Biochemist: The target is a SWIM-type domain-containing protein from an uncultured Caudovirales phage: MKGAPSMPDWRTLQLFLENDGVHEVEADSEDYQKMRCTCPMYKSGRRCKHMRYVRKRLEENGGTYSIQIPSEVADDVVVSAMKDPAVFRQFIIDHAKIEVIE

The starting design is a 90-residue minibinder: SLEIKKLEKALKELMSESDLEVFRNFLKKNLSELDQEKVMRIMIRSLRDGMSLKEAERNVLKVVKNIEIAQRIDMFAQYIRMKRERAAAQ

Here is the predicted structure of the unmutated complex.
Amino acid sequence: MKGAPSMPDWRTLQLFLENDGVHEVEADSEDYQKMRCTCPMYKSGRRCKHMRYVRKRLEENGGTYSIQIPSEVADDVVVSAMKDPAVFRQFIIDHAKIEVIE
Amino acid sequence: SLEIKKLEKALKELMSESDLEVFRNFLKKNLSELDQEKVMRIMIRSLRDGMSLKEAERNVLKVVKNIEIAQRIDMFAQYIRMKRERAAAQ
Repeated sequence: MKGAPSMPDWRTLQLFLENDGVHEVEADSEDYQKMRCTCPMYKSGRRCKHMRYVRKRLEENGGTYSIQIPSEVADDVVVSAMKDPAVFRQFIIDHAKIEVIE
Repeated sequence: SLEIKKLEKALKELMSESDLEVFRNFLKKNLSELDQEKVMRIMIRSLRDGMSLKEAERNVLKVVKNIEIAQRIDMFAQYIRMKRERAAAQ
């Protein structure tokens, strides 16, 4: 039974490239301390390097995770992403820089 | 509402019409009228006080709790800076 007090509203913050594929870190839209990751370390119940990276960036920037706009992305693509949450998520997937942690 | 129209008029003096249209449409789609007014007042006050867009954005983000909405406000500020930099380089 899914939790009664609240269901997190998961929002994509960062994608990471690893040997086994691309992993996604999400945080609850109302409480960024609630995070999850698709990687095997997180799924095994352990804290992962991806969540640690994202948490550090959030704390450094006062709770905002900045998505750097690539210079080659057209203005109308950026404007569309700003208008609509679904388009914004797809923008992160399609255009945001995929990070590599060593 | 009448208050939002007054705030929009003030913002036209502080940003281009195309930038205002983007910003206003974002606010209308994502925030209640009260929150729209609050964000607009903070933006206006900050810009009139001579703050950079980045500083004005920081003040706005203090009242925005939702991280996804905050991300898109941050993106708006980046977008405006990029447009200004491209225009200055020409």

How does it sit?

Structural biologist: Every structure and outcome here is predicted from models of the complex, not measured. The binder's fourth helix lies across target I69, V78, M82, F88 and F91 and hydrogen-bonds to the target's Y65–I69 loop. Near one end, binder I67 meets target S29; near the other, binder R86 forms a salt bridge with target D75. The best design so far serves as our reference.

Biochemist: What about I to L at position 67 with E to Y at 68?

Structural biologist: Binder I67 rests on target L13, A27, S29 and Y32, and binder E68 on target R11, P85 and F88. The mutant underperforms badly in silico. It has no reliable placement, and either mutation could be responsible.

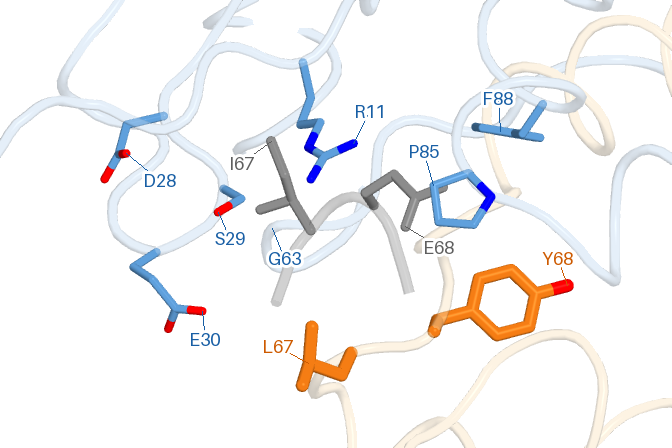
Binder positions 67 (I to L) and 68 (E to Y) on the reference pose near target R11, S29 and F88, with old side chains gray, new ones orange and target residues blue. Each close-up shows one of several predicted models, with close polar atoms joined by dashes; a bond that most other predictions lack is treated as absent in the text.

Biochemist: And E to K at position 68 alone?

Structural biologist: That replaces the same glutamate beside target R11. It is computed to be strongly unfavorable, with no settled binding mode. Lysine may be repelled by the arginine.

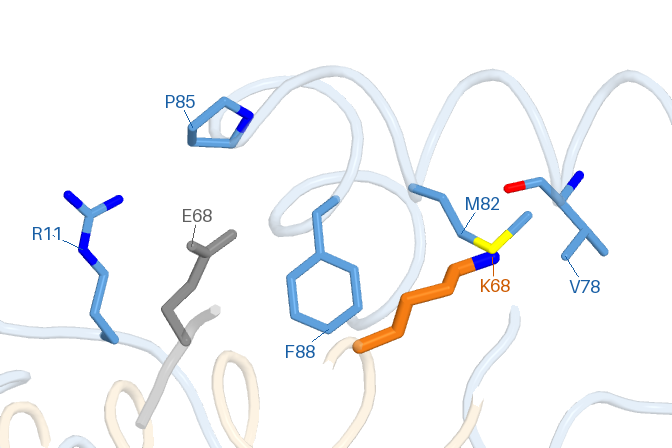
E to K at binder position 68, overlaid on the reference pose near target R11, P85 and F88.

Biochemist: How about K to E at position 29 with M to F at 75?

Structural biologist: Binder K29 grazes target K83 and D84, while binder M75 sits among target I69, V78, M82, F88 and F91. This mutant outperforms the reference by a wide margin in silico and replaces it. Binder E29 only brushes target K83. Binder F75 adds target I67 and A81 and gives up target M82, which binder V22 picks up. The ring plausibly fills this hydrophobic pocket better, though neither mutation is tested alone.

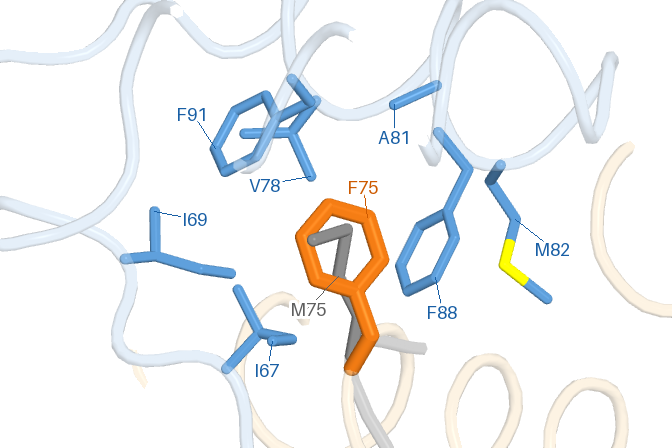
M to F at binder position 75, among target I69, V78, A81, F88 and F91.

Biochemist: What does F to R at position 26 do?

Structural biologist: In the reference, binder F26, on the second helix, leans on target M82. The mutation is computed to be highly unfavorable, and no dependable pose emerges. A charge probably suits this nonpolar contact poorly.

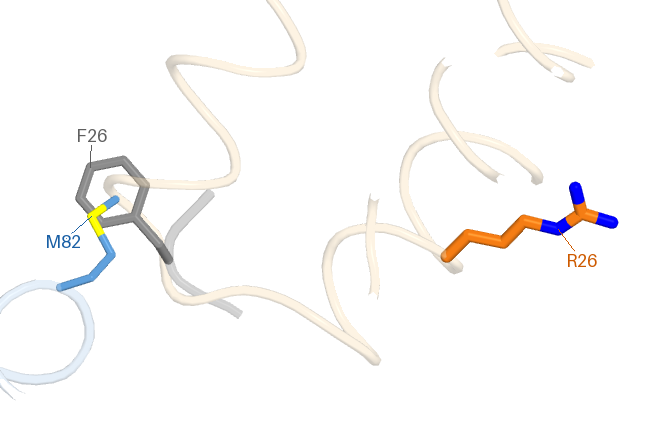
F to R at binder position 26, overlaid on the reference pose beside target M82.

Biochemist: Take F to D at position 26, with E to R at 68.

Structural biologist: Binder F26 covers target M82, and binder E68 now forms salt bridges with target R11 and R89. In silico, the pair underperforms severely, leaving the placement uncertain. Both mutations may hurt, one charging a nonpolar contact and the other setting arginine against arginines.

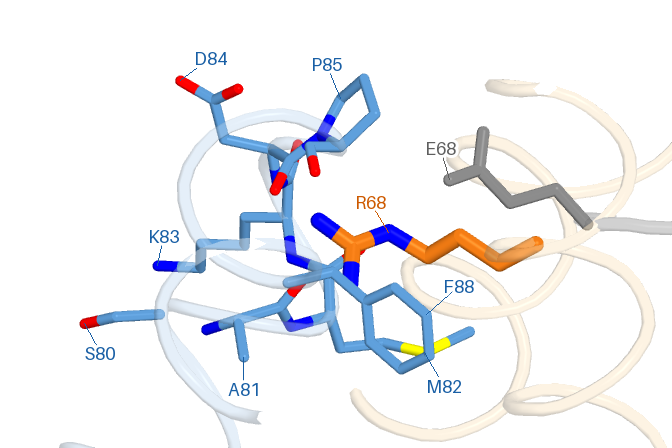
E to R at binder position 68, overlaid on the reference pose near target M82, P85 and F88.

Biochemist: And L to Y at position 61?

Structural biologist: Binder L61 lies in a loop, against target T64. Tyrosine is computed to be favorable and is carried forward. It touches target G63 as well as T64, and binder R58 gains target N61. A flat ring may lie well on exposed glycine backbone. The gain comes even though binder E68 loses its salt bridges.

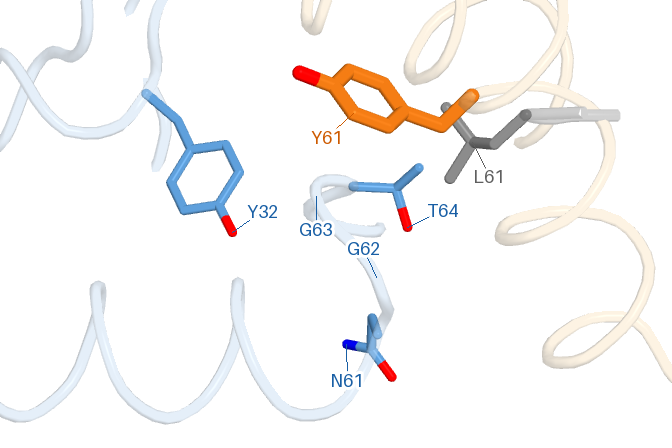
L to Y at binder position 61, near target Y32, G63 and T64.

Biochemist: What happens with Y to E at position 79?

Structural biologist: Binder Y79 lies over target D75, V78 and V79. The mutant underperforms heavily in silico and finds no convincing pose. Glutamate would likely uncover the valines while bringing its charge near the aspartate.

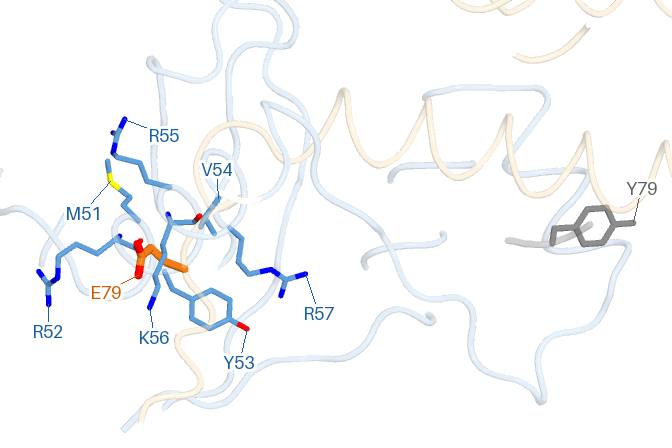
Y to E at binder position 79, overlaid on the reference pose, with target M51 through R57 drawn.

Biochemist: Consider D to E at position 19 and R to Q at 86.

Structural biologist: Binder D19 skims target V79, and binder R86 pairs with target D75. Together the mutations are computed to be unfavorable. Binder E19 makes no lasting contact, and Q86 hydrogen-bonds to the backbone of target S71 instead. That may be a poor trade for a salt bridge, but the effects aren't separated.

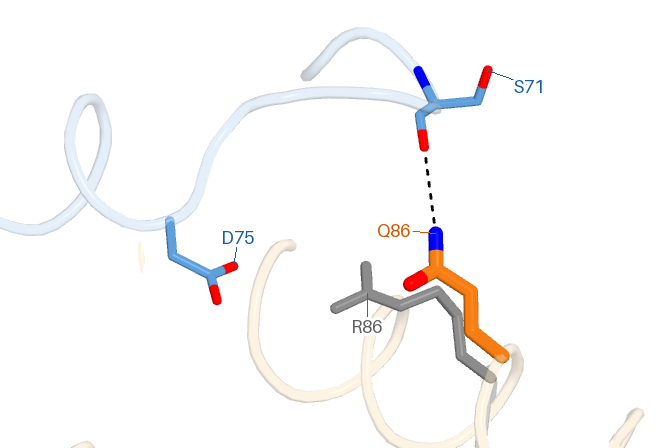
R to Q at binder position 86, with target S71 and D75.

Biochemist: What about F to Y at position 23 with A to L at 70?

Structural biologist: Binder F23 has no consistent target contact, and binder A70 just reaches target T64. The mutant outperforms in silico and becomes the reference. Binder Y23 grazes target M82, L70 settles against target T64, and binder Y61 gains hydrogen bonds to the backbone of target E30 and G62. Leucine may fill a gap, though the credit can't be assigned.

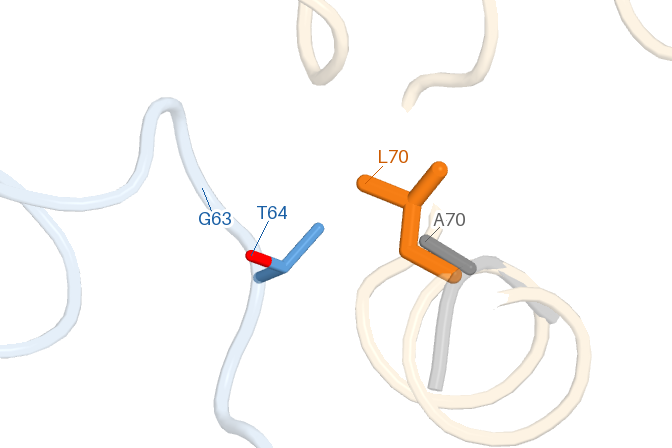
A to L at binder position 70, beside target G63 and T64.

Biochemist: How do R to E at position 72 and Q to N at 78 fare?

Structural biologist: Binder R72 hydrogen-bonds to the backbone of target M82 and rests on target P85 and F88. Binder Q78 bonds to the backbone of target I67 and I69. The computed effect is very unfavorable, with no trustworthy pose. Glutamate cannot donate arginine's hydrogen bond, and asparagine may be too short; either could explain it.

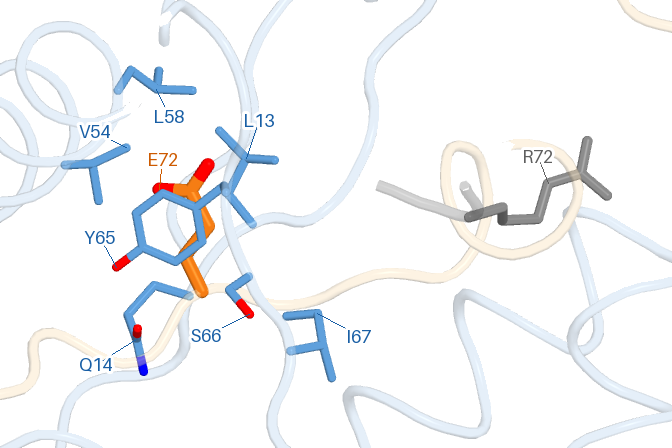
R to E at binder position 72, overlaid on the reference pose, with target L13, Y65, S66 and I67 drawn.

Biochemist: And E to Y at position 29 with E to R at 68?

Structural biologist: Binder E29 makes glancing contact with target K83, and binder E68 lies against target R11. This mutant falls far short, underperforming in silico without a well-defined placement. Tyrosine's part is unknown, but every replacement at binder 68 has accompanied a lost pose, suggesting that an acid suits this spot.

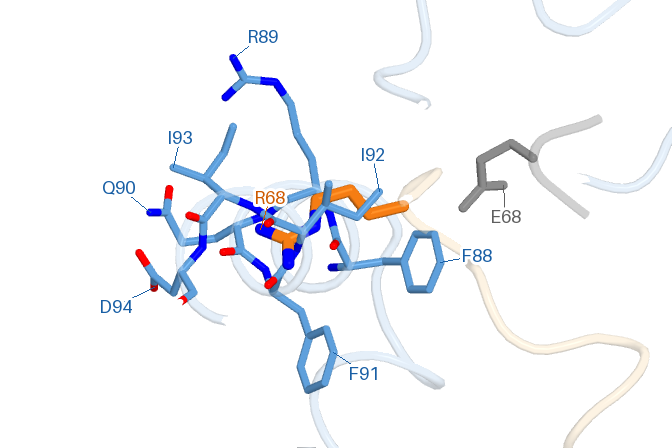
E to R at binder position 68, overlaid on the reference pose, with target F88, R89 and I92 drawn.

Biochemist: What of D to E at position 74 with F to L at 76?

Structural biologist: Binder D74 hydrogen-bonds to target S66, and binder F76 touches target M82. The combination is computed to be unfavorable. Binder L76 keeps its contact, but E74 loses the hydrogen bond, and binder R86 loses its salt bridge. The longer acid may overshoot the serine, and the smaller leucine may also cost something.

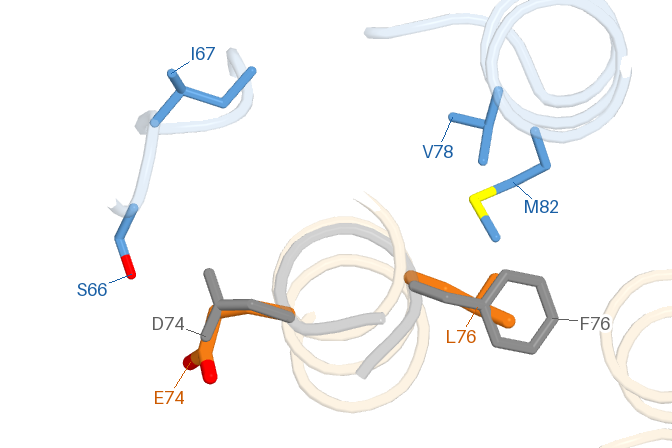
D to E at binder position 74 and F to L at 76, with target S66 and M82.

Biochemist: Suppose Y goes to Q at position 61, and N to S at 66.

Structural biologist: Binder Y61 touches target Y32 and G63 and bonds to the backbone of target E30 and G62; binder N66 rests on target S29. In silico, the mutant underperforms by a long way. The binder shifts: its Q61 holds nothing steadily, its S66 moves to target Q68 and I69, and its I67 leaves target L13, A27 and Y32. The original pair may help hold the binder in register.

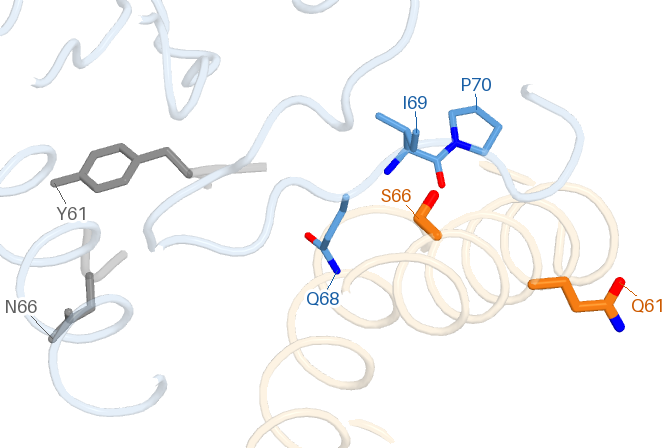
Y to Q at binder position 61 and N to S at 66, with the old binder overlaid on the new pose near target Q68, I69 and P70.

Biochemist: What about F to I at position 76 by itself?

Structural biologist: Binder F76 has target M82 as its partner. Isoleucine is computed to be sharply unfavorable. It still touches that methionine, but binder F26 no longer does, and binder V22 leaves target V79. Perhaps the ring supports the neighboring second helix in a way a smaller side chain cannot.

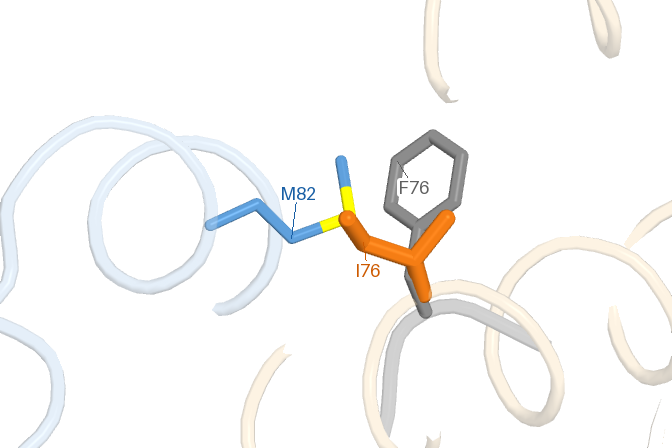
F to I at binder position 76, beside target M82.

Biochemist: And V to A at position 22 with F to L at 76?

Structural biologist: Binder V22 fits against target V79, M82 and K83, and binder F76 shares target M82. The pair underperforms greatly in silico. Binder A22 hardly reaches the target, and although L76 keeps its contact, binder F26 again loses target M82. Shrinking both residues probably loosens this hydrophobic cluster.

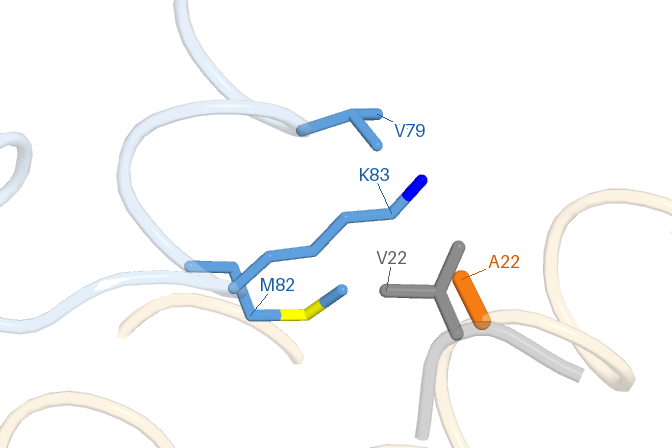
V to A at binder position 22, with target V79, M82 and K83.

Biochemist: How about L to M at position 70 with R to E at 86?

Structural biologist: Binder L70 sits on target T64, and binder R86 pairs with target D75. These mutations are computed to be deeply unfavorable. Binder M70 only skims target T64 and Y65, and E86 has no stable partner. Looser packing and acid facing acid could both contribute.

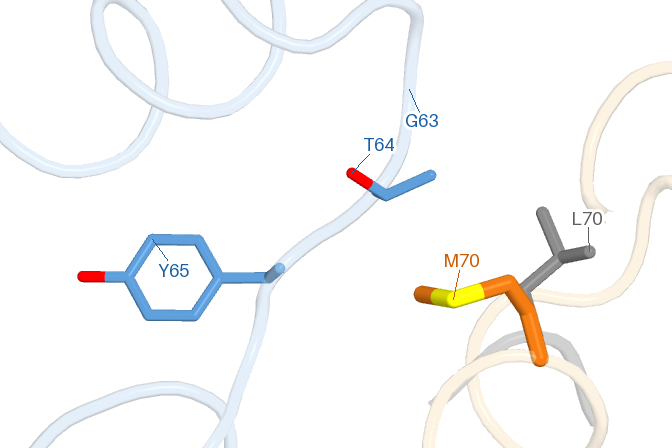
L to M at binder position 70, near target G63, T64 and Y65.

Biochemist: What about Y to F at position 61 with I to V at 67?

Structural biologist: Binder Y61 bonds to the backbone of target E30, and binder I67 spans target L13, A27, D28, S29 and Y32. The mutant underperforms in silico. Binder F61 still lies on target Y32 and G63 but lacks the hydrogen bonds, while V67 keeps only target S29 and Y32. The missing hydroxyl, the missing methyl or both may matter.

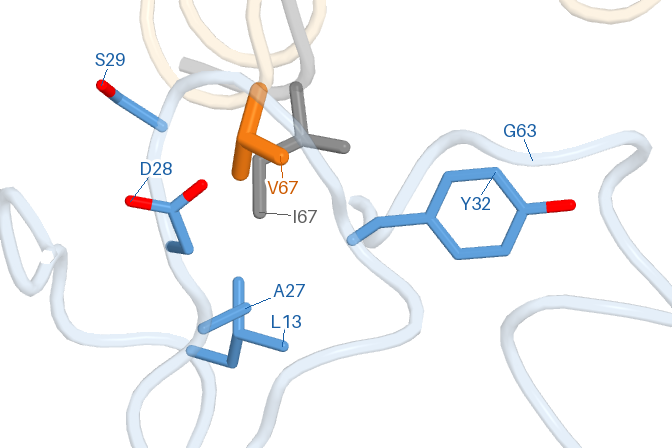
I to V at binder position 67, among target L13, A27, D28, S29 and Y32.

Biochemist: Which design comes out best overall?

Structural biologist: The one carrying Y23, E29, Y61, L70 and F75, which far outperforms the start in silico and has a confidently predicted interface: SLEIKKLEKALKELMSESDLEVYRNFLKENLSELDQEKVMRIMIRSLRDGMSLKEAERNVYKVVKNIEILQRIDFFAQYIRMKRERAAAQ

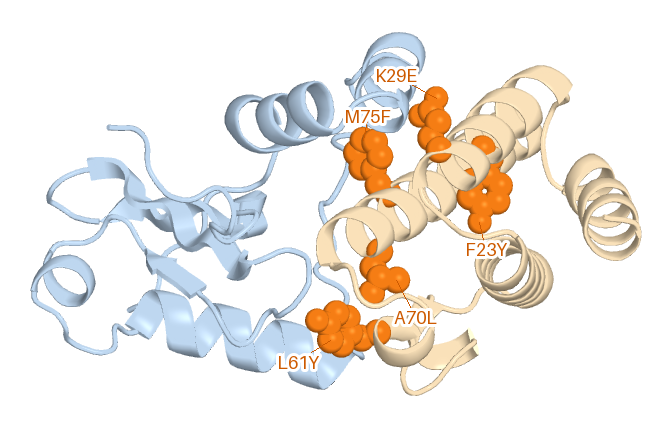
The whole final complex, with the target pale blue, the binder pale orange and side chains that differ from the start as orange spheres.

Biochemist: So what does this target want from a binder?

Structural biologist: The predictions favor a hydrophobic center: binder F75 in the pocket of target I69, V78, A81, F88 and F91, binder Y79 over target V78 and V79, and binder V22, F26 and F76 around target M82. Along the target's loops, they favor binder Y61 by target G63, leucine at binder 70 on target T64, and isoleucine at binder 67 by target Y32.

The preferred polar partners are binder E68 near target R11, binder D74 at target S66, binder R86 at target D75, and binder R72 and Q78 on target backbone, though most of that evidence comes from paired mutations. The models argue against charges at binder 26 or 79, a positive residue at 68, a smaller aliphatic residue at 76 and, less directly, an acid at 72 or 86.